The target is the preprotein translocase subunit SecB from Bacteroidota, a member of a chaperone family that keeps proteins unfolded for export. The binder was a 74-residue minibinder. All structures and binding effects described here come from prediction rather than measurement.

Target sequence: MKEESVGFVLAAIKTEQFALFEENFSQKKTTDITTSLEFKINLEEKLIGVFAAFSFEQAKKVFIKIQVSCHFNIDTDSWSSFLQDEIIVVPQSFIAHLTMLTIGTSRGILHTKTEGTEFNKFILPTINVKSLVDKDAEFKLST

Starting binder: DPIRRIWLSMKFNADGSVDIELDGARIRVWRDEDGNIRAEPLDPSDEDALRRARGLAPDALDMAERLRRLQEAQ

Modelled complex:
């Protein structure tokens, strides 16, 4: 199993954006998918925020947009182990794990938000998160 | 507070190939006639960046097939 354990809880889930633009979808056109990941920290509350955004597009026009954030409160001992002078270093395996949780949450939210529409068949892709989030996450604290 | 961002774009081409852009590194991936995954850079990029993008090729090609089936089913 995992060699090190980080104590955390999922403290908040937020749907940052959701939109459908049915007029931009055509059965005969090819689709493009963009994915954006953004990581933020809150030092006072010991939070790591993972923001995942997905866009489905045709001919540069978005027909599905969703962004979800998950906010994780990290236990004090683990948080202290990430903190170095002017840098917080979150291990790659942990930030990838939080990202997997956030992507999974996003997939469920998209499914629910599109129920009853022709777009319910669109499922967020399975992504090799380790290829995507391939390094420790470093956050510099100085200006 | 510092922010780290990762940007991924997949363009699913009509011929079944996928153009992957991952943090500026661009590659094209496809399955050849024997079913093997092939990859070719679209722009010069450092080798580690290209290798990272290649790691997404199986998922991209699976998604390409799924999108093609959805396009044909209706």
């Amino acid at each position: 199993m995992k060699e090190e354990s980080v104590g955390f809880v999922l403290a908040a889930i937020k749907t940052e954006q959701f939109a459908l633009f049915e007029e931009n979808f055509s059965q005969k056109k090819t689709t493009d998918i963009t994915t954006s990941l953004e990581f933020k920290i809150n030092l006072e509350e010991k939070l790591i925020g993972v923001f995942a955004a997905f866009s489905f597009e045709q001919a540069k026009k978005v027909f599905i947009k969703i962004q979800v954030s998950c906010h994780f409160n990290i236990d004090t001992d683990s948080w202290s182990s990430f903190l170095q002078d002017e840098i917080i270093v979150v291990p790659q395996s942990f930030i990838a794990h939080l990202t997997m949780l956030t992507i999974g949450t996003s997939r469920g939210i998209l499914h629910t938000k599109t129920e009853g529409t022709e777009f319910n068949k669109f499922i967020l892709p399975t992504i090799n998160v380790k290829s995507l989030v391939d390094k420790d996450a470093e956050f510099k604290l100085s200006t | 507070d510092p922010i780290r961002r990762i940007w991924l774009s997949m363009k699913f081409n009509a011929d079944g190939s996928v153009d992957i852009e991952l943090d500026g590194a661009r590659i094209r991936v496809w399955r050849d006639e024997d079913g093997n995954i092939r990859a070719e850079p679209l722009d010069p990029s450092d080798e580690d960046a290209l290798r990272r993008a290649r790691g997404l090729a199986p998922d991209a090609l699976d998604m390409a097939e799924r999108l093609r089936r959805l396009q044909e089913a209706q």

The site combined a target strand running from T31 to F39 with the stretch from K121 to K140 and a loop around Q27. The binder's first strand paired with that target strand, while its long helix lay across target F122, P125 and I127. Each step made substitutions in the parent sequence, meaning the best binder up to that point.

## Step 1: L8I + Q71G

L8I + Q71G was far inferior by the score. On the binder's first strand, I8 kept leucine's backbone pairing with target T35 and its contacts with T35 and L132. Near the helix end, G71 lost glutamine's hydrogen bonds with target Q27 and K28. Either substitution could have been responsible.

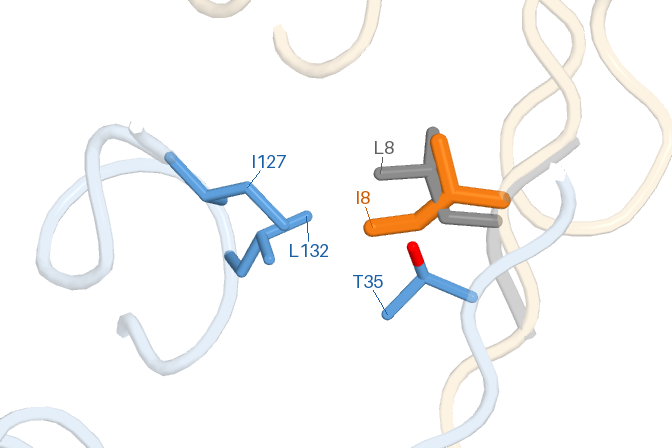
L8I beside target T35, I127 and L132, with the old side chain gray, the new one orange and target residues blue. Dashes in these pictures mark polar contacts in a single prediction; the description keeps to bonds found in a majority of the models.

## Step 2: R52A

R52A underperformed in silico. In the binder helix, arginine had formed a salt bridge with target D134 and a hydrogen bond to the L132 backbone. Alanine could make neither and only grazed S131 and D134, a possible contributor to the decline.

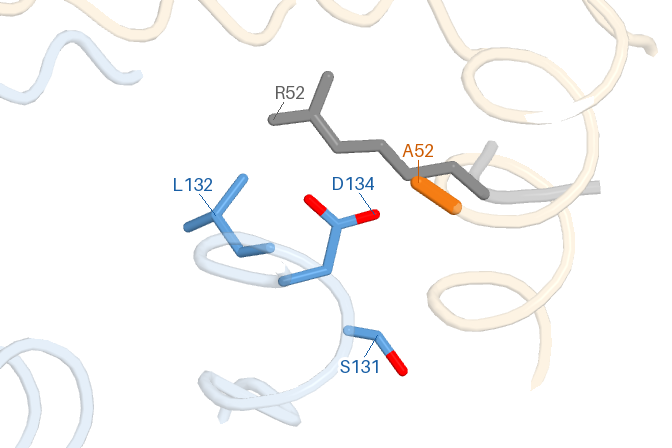
R52A with target S131, L132 and D134.

## Step 3: I6L + L67Y

I6L + L67Y was predicted to diminish binding greatly. Strand residue 6 still touched target L37, L132 and V133. In the helix, Y67 traded leucine's contact with target F122 for one with I33 and a hydrogen bond to the I123 backbone. Binder M63 lost I33, perhaps displaced by the ring, but the two substitutions' effects could not be separated.

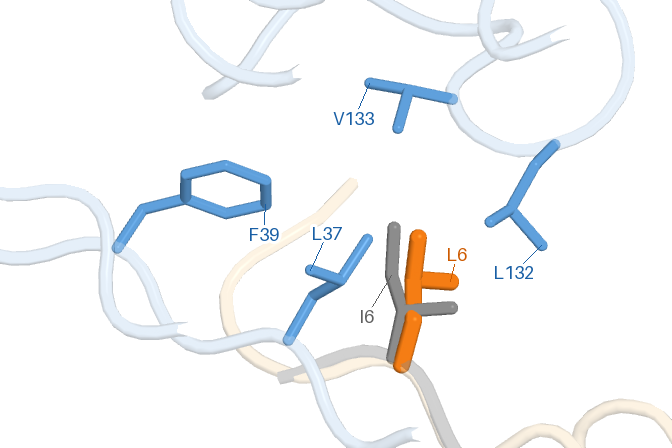
I6L among target L37, F39, L132 and V133.

## Step 4: P2M + W7L

P2M + W7L scored about level with the parent sequence and was not kept. In the opening loop, methionine met target F139 and K140 as proline had. On the strand, L7 retained target S36 but lost T34, suggesting that the large tryptophan ring was dispensable.

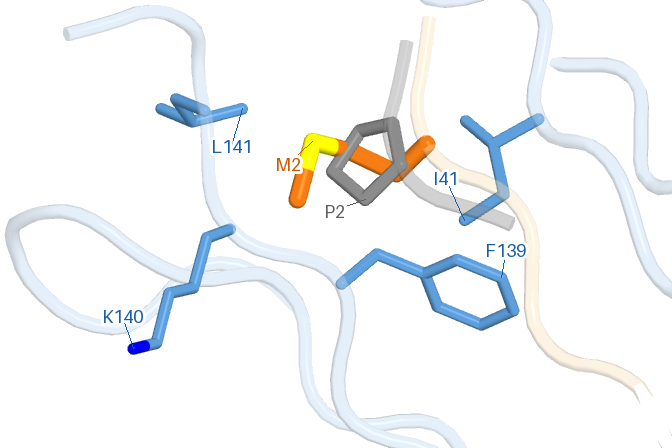
P2M near target F139 and K140.

## Step 5: R5K + L8E

R5K + L8E gave a much poorer predicted binder. The variant could not be placed reliably, so its contacts were unknown. Lysine preserved the charge with which strand residue R5 had paired with target E38. Glutamate seemed the likelier culprit, introducing a charge where leucine had rested against the nonpolar target L132.

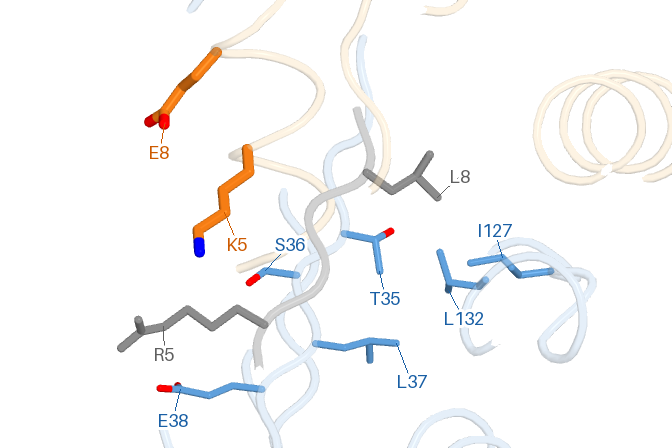
L8E and R5K near target T35, E38 and L132, with the variant laid onto the earlier design's pose.

## Step 6: W7V + L8K

W7V + L8K was expected to hurt badly. Again no dependable binding mode emerged. Variants with either charge at binder position 8 had now failed, consistent with a need for a nonpolar side chain beside target T35 and L132, although valine at position 7 may have contributed.

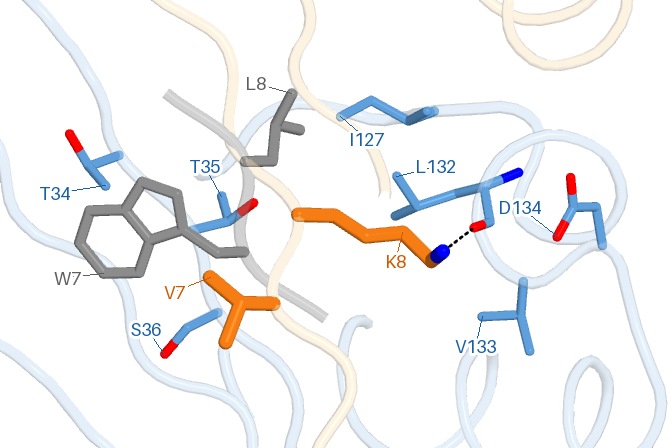
L8K and W7V near target T34, T35, S36 and L132.

## Step 7: I6W + L67V

I6W + L67V strongly underperformed in silico, and the binder shifted. W6 kept its backbone pairing with target L37, but its side chain left L37 for F39 and hydrogen-bonded to the L132 backbone. V67 lost target F122 and only brushed T31. Too much bulk at 6, too little reach at 67, or both could explain this.

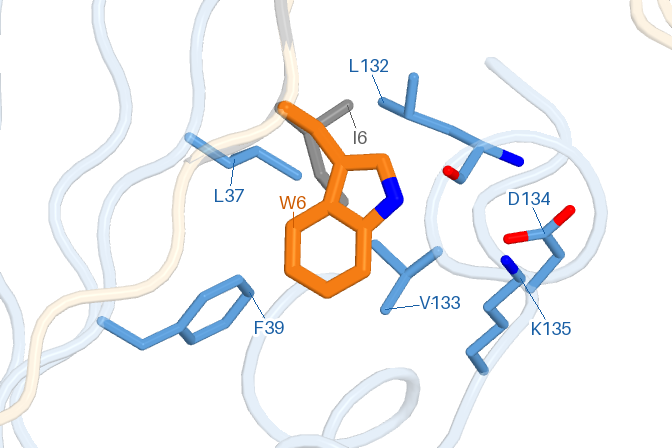
I6W among target L37, F39, L132 and V133.

## Step 8: M10Q

M10Q alone was far inferior by the score, leaving the binder's placement uncertain. Methionine's only clear interface contact had been backbone pairing with target I33, which glutamine could also make, so the contacts did not explain the loss. A polar amide may have suited the surroundings, or the binder's own core, poorly.

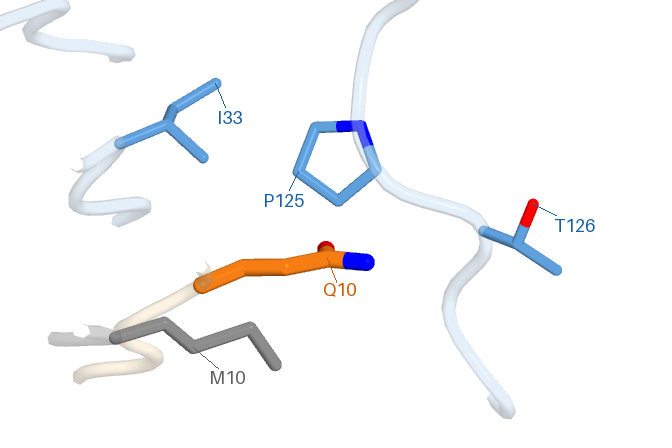
M10Q near target I33, P125 and T126.

## Step 9: R52P

R52P made no appreciable predicted difference and was not adopted. Proline gave up the bonds to target D134 and L132, while binder D59 gained a hydrogen bond to target T126. The salt bridge therefore appeared nonessential, and its loss alone could not account for the alanine result.

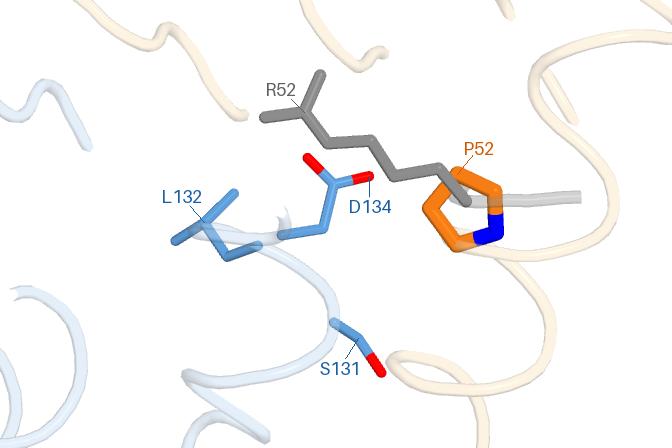
R52P with target S131, L132 and D134.

## Step 10: R4W + L8I

R4W + L8I was predicted to diminish binding sharply. In the opening loop, W4 stayed paired with target F39 and reached A137, but lost arginine's salt bridge to D134. I8 kept leucine's contacts, while binder I6 lost target V133. Both L8I variants had fared badly, casting suspicion on isoleucine's branching near the backbone without isolating it.

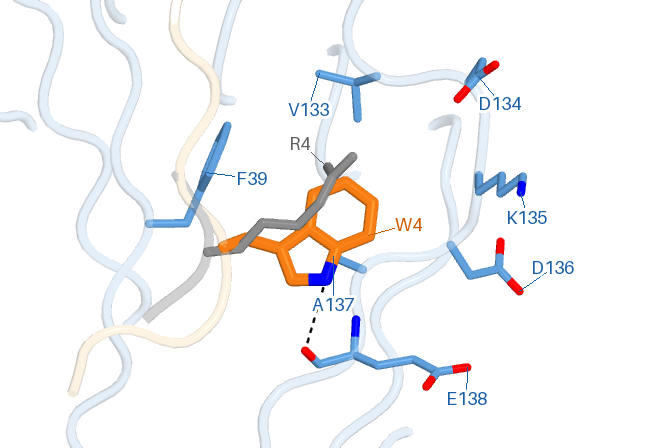
R4W near target F39, D134 and A137.

## Step 11: M10Q + Q71T

M10Q + Q71T yielded a far poorer predicted binder, with no trustworthy model of the complex. M10Q had already done this by itself, so little could be learned about threonine beside the target's Q27 loop.

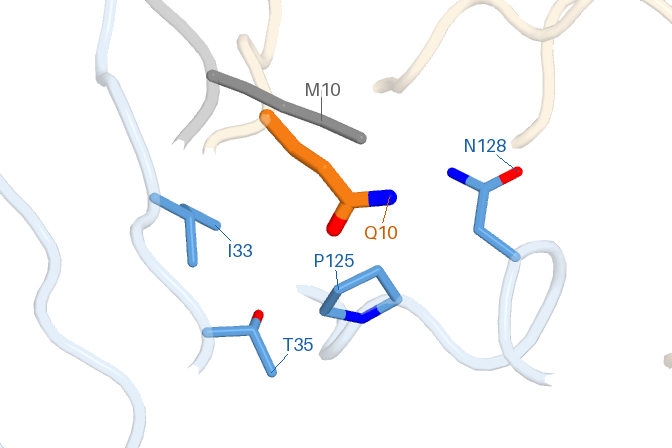
M10Q near target I33, T35 and P125.

## Step 12: I6L

I6L by itself was expected to hurt severely. Leucine kept target L37 and L132 but lost V133, and the binder helix lost contacts with T126, Q27 and K28. Since leucine had retained V133 in step 3, that contact was not the whole explanation. Isoleucine's shape and strand preference probably seated the binder better.

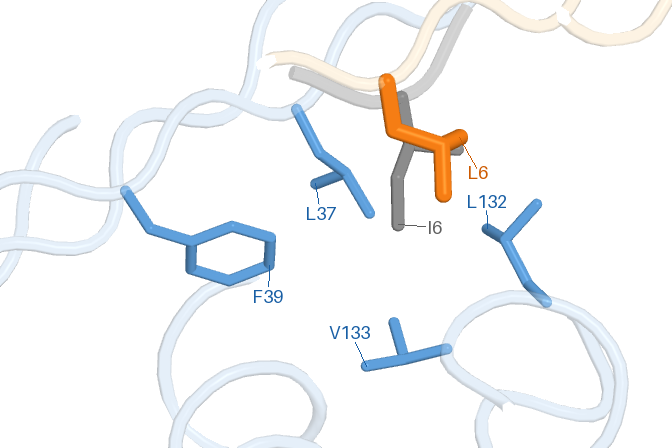
I6L with target L37, F39, L132 and V133.

## Step 13: K11G + R66Y

K11G + R66Y underperformed by a wide margin in silico, and its position on the target was unresolved. Strand residue K11 had lain against target D32, whereas helix residue R66 had only skimmed K121 and I123. Glycine may have loosened the pairing strand, though tyrosine could not be cleared.

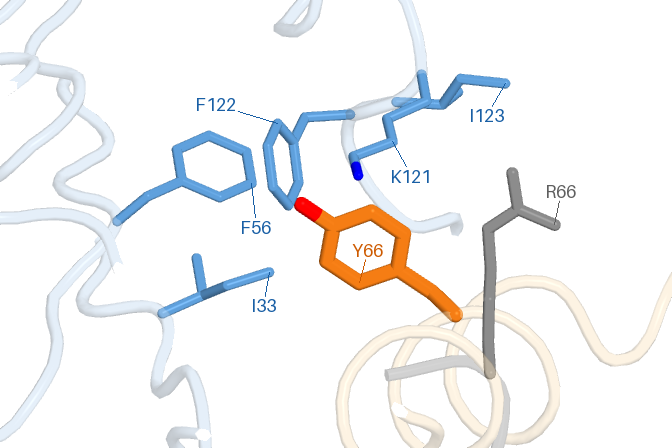
R66Y near target K121, F122 and I123.

## Step 14: Q71R

Q71R was predicted to boost binding and became the new parent sequence. Arginine replaced glutamine's hydrogen bonds to target Q27 and K28 with contacts along K28 and T30. Binder A73 gained a backbone hydrogen bond to target Q27, and D59 bonded to T126. The longer side chain may have settled the helix end against this loop.

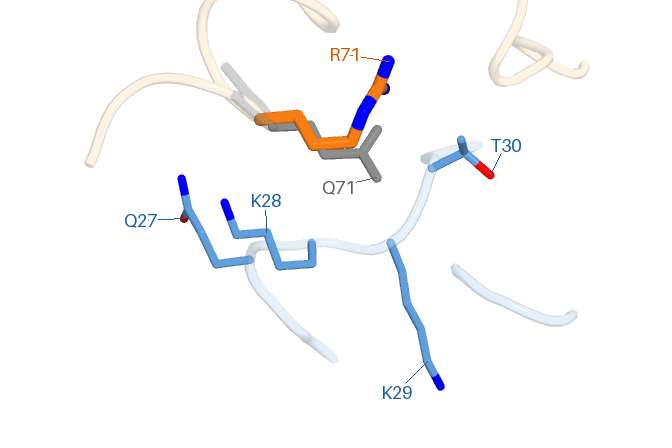
Q71R beside target Q27, K28, K29 and T30.

## Step 15: I3A

I3A left predicted binding essentially unchanged and was not retained. Alanine lost the loop isoleucine's contacts with target E38 and K40 and only grazed F39, implying that those contacts contributed little.

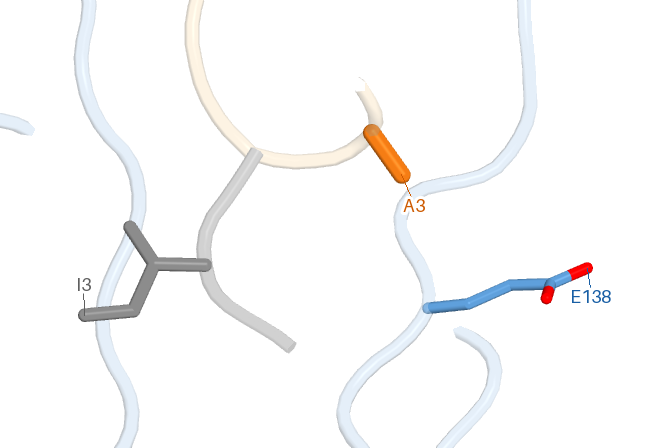
I3A near target E138, with the old binder laid onto the new pose.

## Step 16: R4N + L70I

R4N + L70I was superior by the score and was kept. R4 already lacked its D134 salt bridge in this parent sequence. N4 maintained backbone pairing with target F39, added a hydrogen bond to the E138 backbone and touched F139. In the helix, I70 preserved leucine's contacts with target Q27, K121 and F122. Asparagine's short polar side chain offered a plausible explanation, but neither substitution was tested alone.

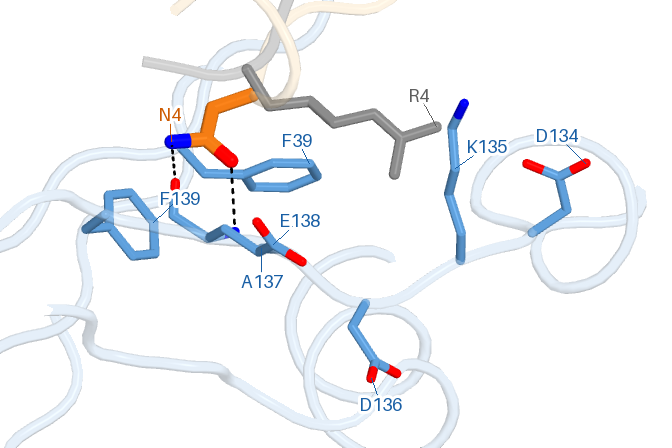
R4N with target F39, E138 and F139.

## The resulting design

The best design carried R4N + L70I + Q71R. It was a far better predicted binder than the start, with a confidently modelled interface.

Final binder: DPINRIWLSMKFNADGSVDIELDGARIRVWRDEDGNIRAEPLDPSDEDALRRARGLAPDALDMAERLRRIREAQ

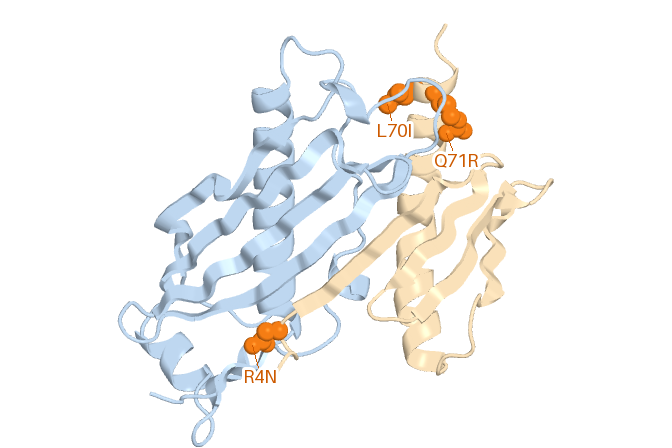
The final complex, with the target pale blue, the binder pale orange and side chains that differ from the start as orange spheres.

The predictions favored a binder whose positions 4, 6, 8 and 10 paired through the backbone with target F39, L37, T35 and I33. Along that strand, they favored isoleucine at 6 against target L37, L132 and V133, leucine at 8 against L132, and methionine at 10. Leucine at 6 and glutamine at 10 were each damaging alone. Tryptophan at 4 or 6, isoleucine or a charge at 8, and glycine at 11 also looked best avoided, though each appeared only in combinations.

On the binder helix, the best model kept D59 bonded to target T126 and N128, with nonpolar M63 and L67 covering I33, P125 and F122. Variants with tyrosine or valine at 67 fared poorly, but both also altered position 6. Arginine was favored at 71, as was the pairing of asparagine at 4 with isoleucine at 70. Positions 2, 3 and 7 appeared more tolerant, and 52 accepted arginine or proline but did worse with alanine.